# Minibinder replacements against a VRR-NUC domain-containing protein

Target, a VRR-NUC domain-containing protein: MASYAEIKAKLLQEGKKIRKRSSYDEHNLQAAEVRYIRGVHPDLEGVFFAVPNGGKRTSRQAAWLKEEGMKAGVSDMILLKSTSQYGFLCIENKTPKGRQEPEQKVFQHEVERHGGKYIIVRSIDEFMKAIDNYLNGEL

Starting binder: MVIRYKGKLDGVELVFTLEGGEKVFVEKKDDILYVDTPAEDVSIVAKPGVAFVNSFDIVVDGKLYTFLVSADEEDNLRIMIIRQR

This is the structural model for those sequences.
């Protein structure tokens, strides 16, 4: 991932740009989450990260990653900041109508029995509220 | 600096002022939300009743600003502008 300094330097070199953006999807939500943490909770940036579980893979690539410990159902984002109530926070991003898959439910159970918190967010507003509540011990 | 805006998407016309006094204009025309900044203009597809979320960064006078722009299916528009150190 590009550092803050690299992003700033690139924007200064590009000058003014016109961008067209599509409607809602999970990528846009997750990108906004990363930007929110970087901007509002910069001290957490080093312990907030994505787990890229998706993507096209050959059978050989999938088997190889499984041998390396890749696990189906792991949440999209992880926050390794403990609170008095929970040891860590796992965040699954869904479209407004998206459903939790069986493997994700198994992962949620494992997170909960190991002292973590698992949530599903469907909007940037939900994400921002959840982070504030988690950090304040109110989630 | 964190600017937070909440309002309805339809007919929106807004002006925000950045730390250095620079202006950001936000206007919906047809199904497009225009965000006109000193560094770049951003156009976001913003159809009534369709949720969206977009985010982007700009640099103005050496300062980095993050924009988060979203609306829900009820056309509740949210805009957040964050000055990053």
């Amino acid at each position: 991932m590009a550092s803050y300094a690299e992003i700033k330097a690139k924007l200064l070199q590009e000058g003014k740009k016109i961008r067209k953006r599509s409607s809602y999807d999970e990528h846009n939500l997750q990108a906004a989450e990363v930007r929110y943490i970087r901007g509002v909770h910069p001290d957490l940036e080093g312990v907030f990260f994505a787990v890229p579980n998706g993507g096209k893979r050959t059978s050989r690539q999938a088997a190889w990653l499984k041998e390396e410990g890749m696990k189906a159902g792991v949440s999209d984002m992880i926050l390794l900041k403990s609170t008095s109530q929970y040891g860590f926070l796992c965040i699954e991003n869904k479209t407004p109508k998206g459903r939790q898959e069986p493997e994700q439910k198994v992962f949620q159970h494992e997170v909960e029995r190991h002292g973590g918190k698992y949530i599903i967010v469907r909007s940037i507003d939900e994400f921002m509220k959840a982070i504030d509540n988690y950090l304040n011990g109110e989630l | 600096m964190v600017i937070r805006y909440k309002g309805k998407l339809d007919g929106v016309e807004l002006v925000f002022t950045l730390e250095g006094g620079e202006k950001v204009f936000v206007e919906k025309k047809d199904d497009i939300l225009y965000v006109d900044t000193p560094a770049e203009d951003v156009s976001i597809v913003a159809k009534p009743g369709v949720a969206f979320v977009n985010s982007f960064d700009i640099v103005v006078d050496g300062k980095l600003y993050t924009f988060l722009v979203s609306a829900d299916e009820e056309d509740n528009l949210r805009i957040m502008i964050i000055r990053q150190r």

Every structure and binding verdict here comes from a computed prediction, not a measurement.

## V45P

The starting binder is the first reference. Its V45, on strand 5, only grazes target R21. Does predicted binding rise after V45P?

Yes, it rises. The proline rests against target S22, and its rigid ring may steady the backbone there. This mutant becomes the reference.

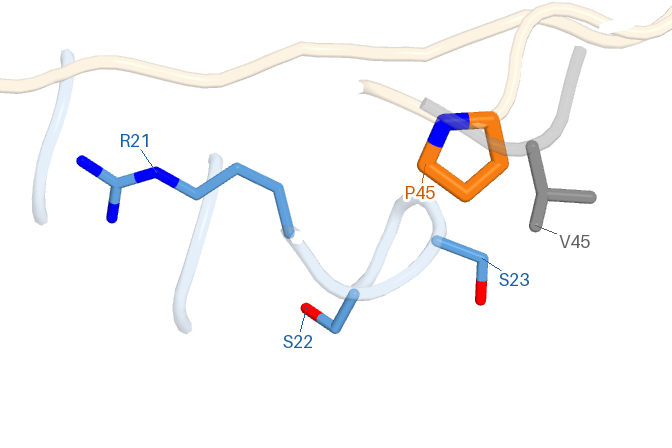
V45P is shown with the old side chain in gray, the new one in orange, and target R21, S22 and S23 in blue. These views use one predicted model apiece and draw its polar contacts as dashes; the text follows the consensus of the predictions, so the two can differ.

## S70K and M80F

Binder S70, on strand 7, brushes target I124, while M80, on strand 8, lies against target Y36. Are S70K and M80F together bad news for binding?

Yes, predicted binding is far weaker, and the reference stays. The mutant cannot be placed reliably on the target. Two bulkier side chains may crowd the target's helices, but neither can be blamed individually.

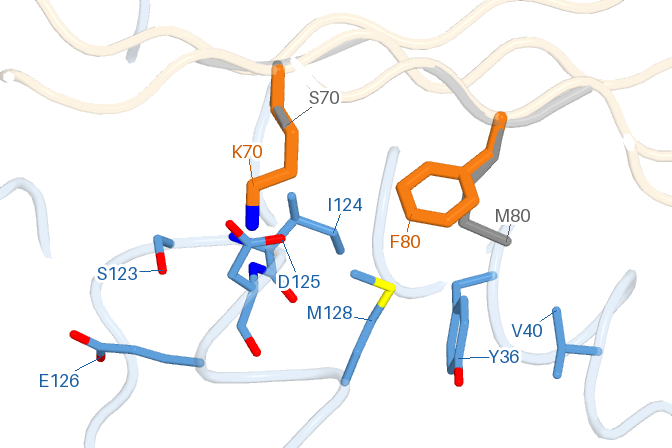
S70K and M80F are overlaid on the reference pose near target Y36, I124, D125 and M128.

## E40Q and D57N

Binder E40, on strand 5, leans on target K17, and D57, on strand 6, forms salt bridges with target R35 and R38. Would E40Q with D57N make the binder better?

Probably not; it is predicted to be far worse, with no dependable binding position. Both replacements remove negative charge facing basic residues, a plausible cause, though their effects cannot be separated. Neither is kept.

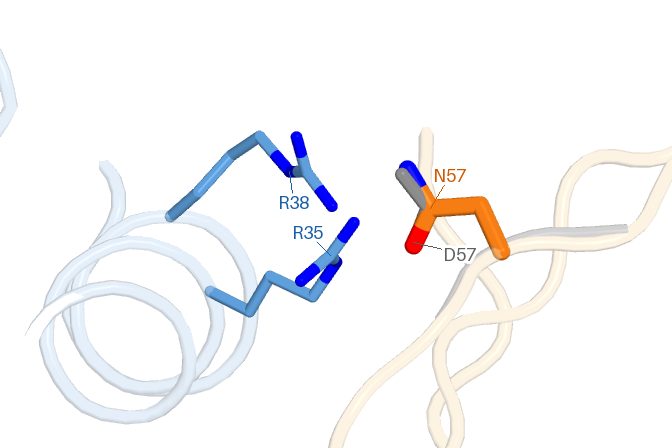
D57N is overlaid on the reference pose beside target R35 and R38.

## I44T

Binder I44, on strand 5, sits against target R21. What would you expect from I44T?

Expect weaker binding. The threonine makes no lasting target contact, and its neighbors suffer too: binder V42 leaves target R21, while binder D41 and S43 lose backbone hydrogen bonds to target K17 and R19, respectively. The larger, nonpolar isoleucine probably helps hold strand 5 alongside the target's strand. The reference keeps I44.

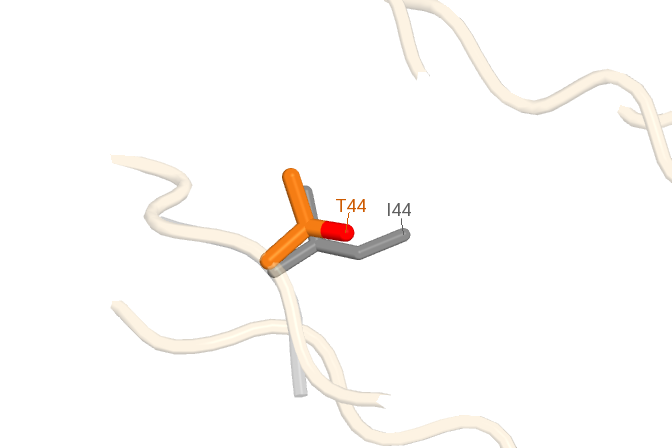
I44T is shown with the reference binder overlaid on the mutant's pose.

## R78S and M80S

On strand 8, binder R78 forms a salt bridge with target D125, and binder M80 contacts target Y36. How does predicted affinity change with R78S and M80S?

It falls, so both are dropped. S78 hydrogen-bonds to D125, and S80 merely skims target M128. Elsewhere, binder E73 meets target P96, and binder N54 loses its packing against target R21. Two short serines probably cannot replace the charge pairing and nonpolar contact of the longer residues.

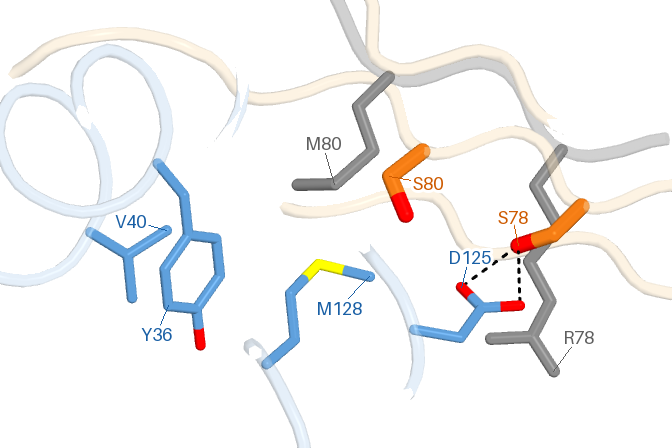
R78S and M80S appear with target Y36, V40, D125 and M128.

## A39E and R78Y

Binder A39, in a loop, lightly touches target K16 and K17, while binder R78 pairs with target D125. Does predicted binding rise after A39E and R78Y?

No, it falls, and the reference stands. E39 still hardly reaches the lysines, and Y78 finds no stable partner. Both mutants that remove R78 fare worse, which suggests that its salt bridge matters, although neither changes it alone.

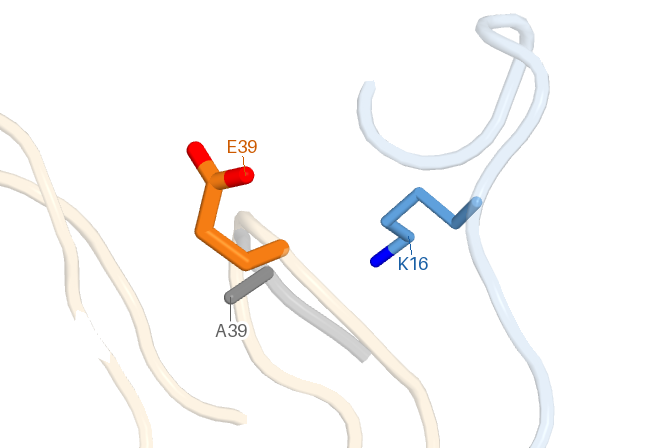
A39E appears near target K16, with the reference binder overlaid on the mutant's pose.

## A51F

Binder A51, in a loop, makes only glancing contact with target Y24. Is A51F bad news for binding?

Yes, the prediction is unfavorable, and A51 stays. The phenylalanine does settle against target P96, so the contacts alone do not explain the decline.

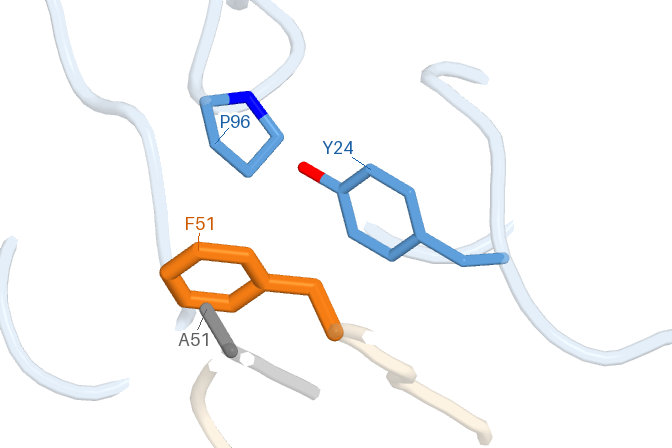
A51F is shown with target Y24 and P96.

## S43E

Binder S43, on strand 5, makes backbone-to-backbone hydrogen bonds with target R19 and R21. Would S43E make the binder better?

Probably, yes: predicted binding improves. The glutamate keeps those bonds and also lies against target I18 and K20, while binder P45 gains contact with target R21. Its greater reach and negative charge likely suit this basic stretch. The reference now carries V45P and S43E.

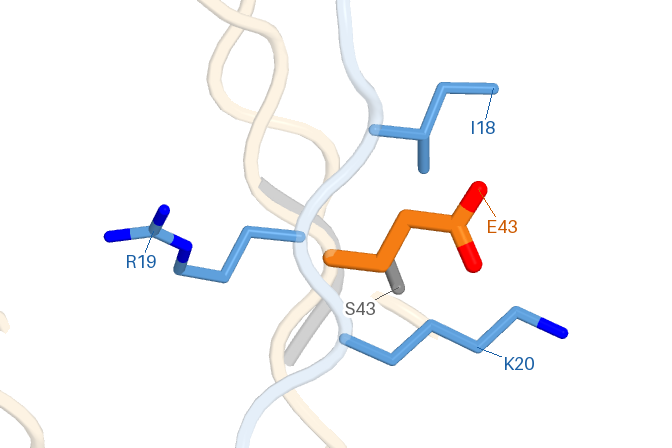
S43E appears with target I18, R19 and K20, with the previous binder overlaid on the mutant's pose.

## N54T

Binder N54, on strand 6, rests on target R21 and hydrogen-bonds both to it and to the backbone of target S22. What would you expect from N54T?

Expect weaker binding. The threonine scarcely meets R21, and both hydrogen bonds disappear. Although polar, it probably lacks the reach and geometry of the asparagine amide. The reference is unchanged.

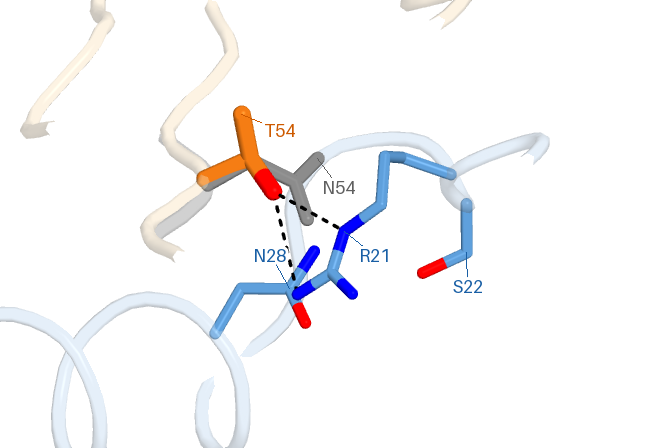
N54T is shown with target R21, S22 and N28.

## N54I

Binder N54 again starts with its hydrogen bonds to target R21 and S22. What happens to predicted affinity with N54I?

It falls, and N54 stays. The isoleucine packs against R21 but makes neither bond. Binder E40 and F56 gain contacts with target R19 and R21, respectively, while binder I44 loses R21. Taken with N54T, this suggests that the amide's hydrogen bonds matter more here than packing alone.

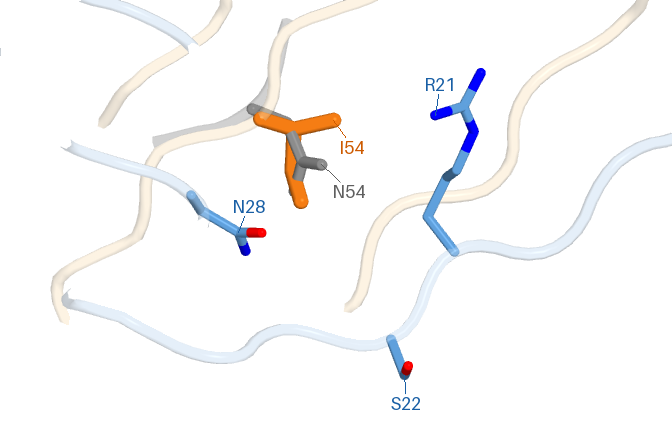
N54I is shown with target R21, S22 and N28.

## V53L

Binder V53, on strand 6, nestles among target N28, L29 and I124, and its backbone hydrogen-bonds to N28. Does predicted binding rise after V53L?

No, it falls steeply, and no trustworthy bound arrangement emerges. Leucine is only one carbon larger, but it branches farther from the backbone and may not fit a recess that suits valine. The reference keeps V53.

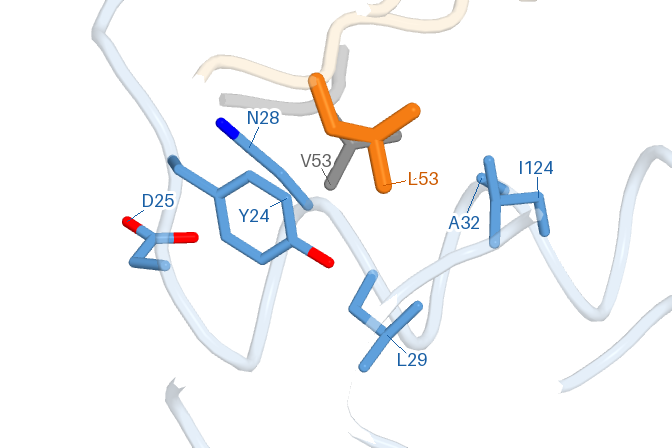
V53L appears among target Y24, N28, L29, A32 and I124.

## A51R and F52L

In the current reference, neither loop residue A51 nor F52, on strand 6, contacts the target consistently. Are A51R and F52L together bad news for binding?

Yes, modelled binding weakens, and neither is kept. R51 reaches target Y24 and P96 and hydrogen-bonds to the backbone of target R122, while L52 meets target S23. Binder V53 adds a backbone bond with S23, and binder D41 touches target I18, though binder P45 loses target R21. These mostly added contacts leave the result unexplained.

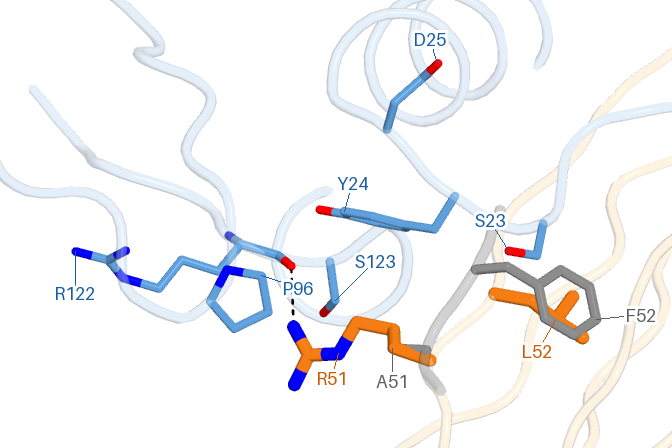
A51R and F52L are shown near target S23, Y24, P96 and R122.

## P45K and S55A

Binder P45 lies against target R21 and S22. Binder S55, on strand 6, contacts target A32 and R35, hydrogen-bonding through its backbone to R21 and R35 and through its hydroxyl to R35. Would P45K with S55A make the binder better?

Probably not; it looks far worse in the prediction, with no reliable placement on the target. The pair removes a bonding hydroxyl and puts a flexible, positive side chain near R21. Either could hurt, and both are discarded.

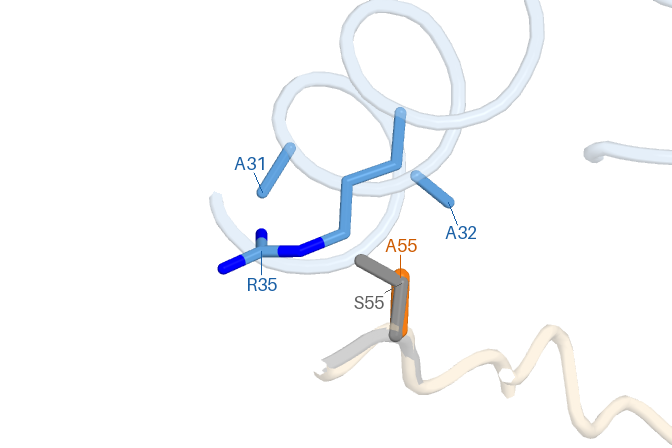
S55A appears with target A31, A32 and R35.

## T66S

Binder T66, on strand 7, rests against target R35. What would you expect from T66S?

Expect stronger binding. The serine keeps that contact and hydrogen-bonds to target R38. Binder D57 and L68 now also pack against R35, and binder Q84 bonds to its backbone, although binder S55 loses its backbone bond to that arginine. Removing a methyl group may let these neighbors settle more closely. T66S joins V45P and S43E in the reference.

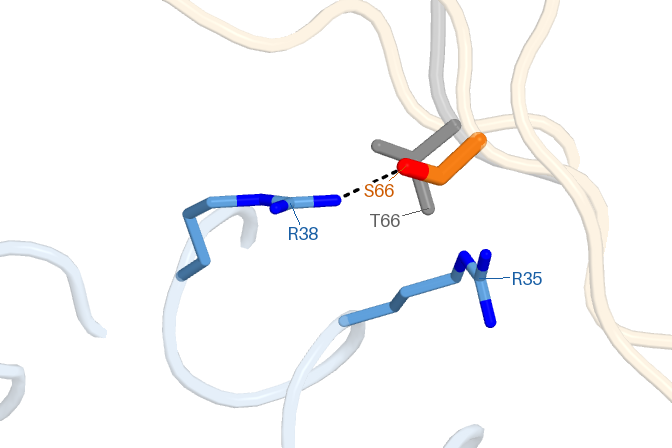
T66S is shown with target R35 and R38.

## D41I and E43S

Binder D41, on strand 5, forms a salt bridge with target K16 and pairs with the backbone of target K17 and R19. Binder E43 contacts target I18 and K20 and pairs with the backbone of R19 and R21. How does predicted affinity change with D41I and E43S?

It rises. I41 trades the salt bridge for packing against target L11, K16 and I18, while S43 gives up the glutamate's packing. Both retain their backbone bonds. Binder D36 switches its salt bridge from target K8 to K16, and binder P45 loses target R21. Covering the nonpolar L11 and I18 may explain the gain, but D41I is never tested alone, so credit belongs to the pair. This mutant becomes the reference.

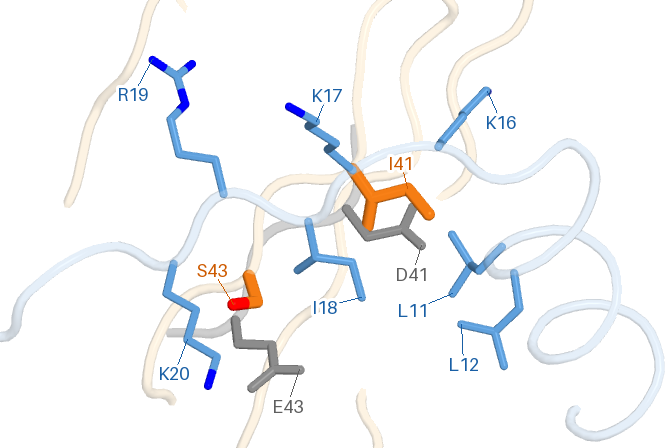
D41I and E43S appear with target L11, K16, I18, R19 and K20.

## A51L

Binder A51 now just brushes target P96 from its loop. Does predicted binding rise after A51L?

No, it falls, and the reference holds. The leucine contacts target Y24 and P96. Elsewhere, binder Y34 meets target I7, binder D36 pairs with target K10, and binder P45 touches target S22, while binder I41 loses target K16. The contacts give no clear cause, but every mutant with a larger residue at 51 does worse, so bulk here may disturb how the binder sits.

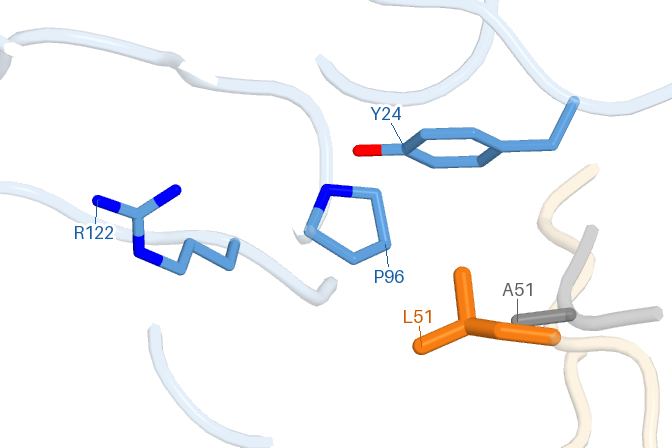
A51L is shown with target Y24, P96 and R122.

## What this target wants from a binder

The best design carries D41I, V45P and T66S, with position 43 back to serine. It is predicted to bind far better than the start, with a confidently modelled interface.

Final binder: MVIRYKGKLDGVELVFTLEGGEKVFVEKKDDILYVDTPAEIVSIPAKPGVAFVNSFDIVVDGKLYSFLVSADEEDNLRIMIIRQR

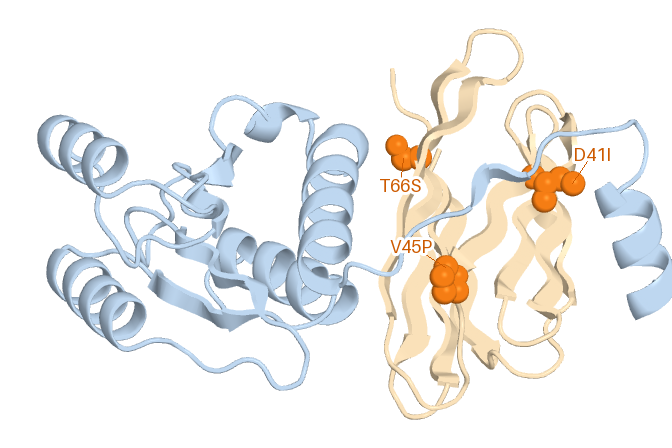
The final complex shows the target in pale blue and the binder in pale orange, with the D41I, V45P and T66S side chains as orange spheres.

The predictions favor a binder strand paired backbone to backbone with target K17, R19 and R21. Along it, they favor isoleucine at 44 and proline over valine at 45, although P45 keeps no steady contact in the final complex. Glutamate at 43 helps alongside D41, but nonpolar I41 with S43 does better.

At the center, they favor compact V53 against target N28, L29 and I124, and the N54 amide bonded to target R21 and S22. Around target R35, the preferred binder has small hydroxyl residues at 55 and 66 and an acid at 57. Binder D36, E40 and R78 complement the charges of target K16, R19 and D125, while nonpolar binder L68, M80 and I82 cover the helical surface around target Y36 and V40. Support for E40, S55, D57, R78 and M80 comes only from contacts and paired replacements, and for D36, L68 and I82 from contacts alone.

The predictions disfavor extra bulk at 51 or 53, threonine at 44, loss of the amide at 54, and neutralizing 40 and 57 together. They reward a good fit more consistently than added contact.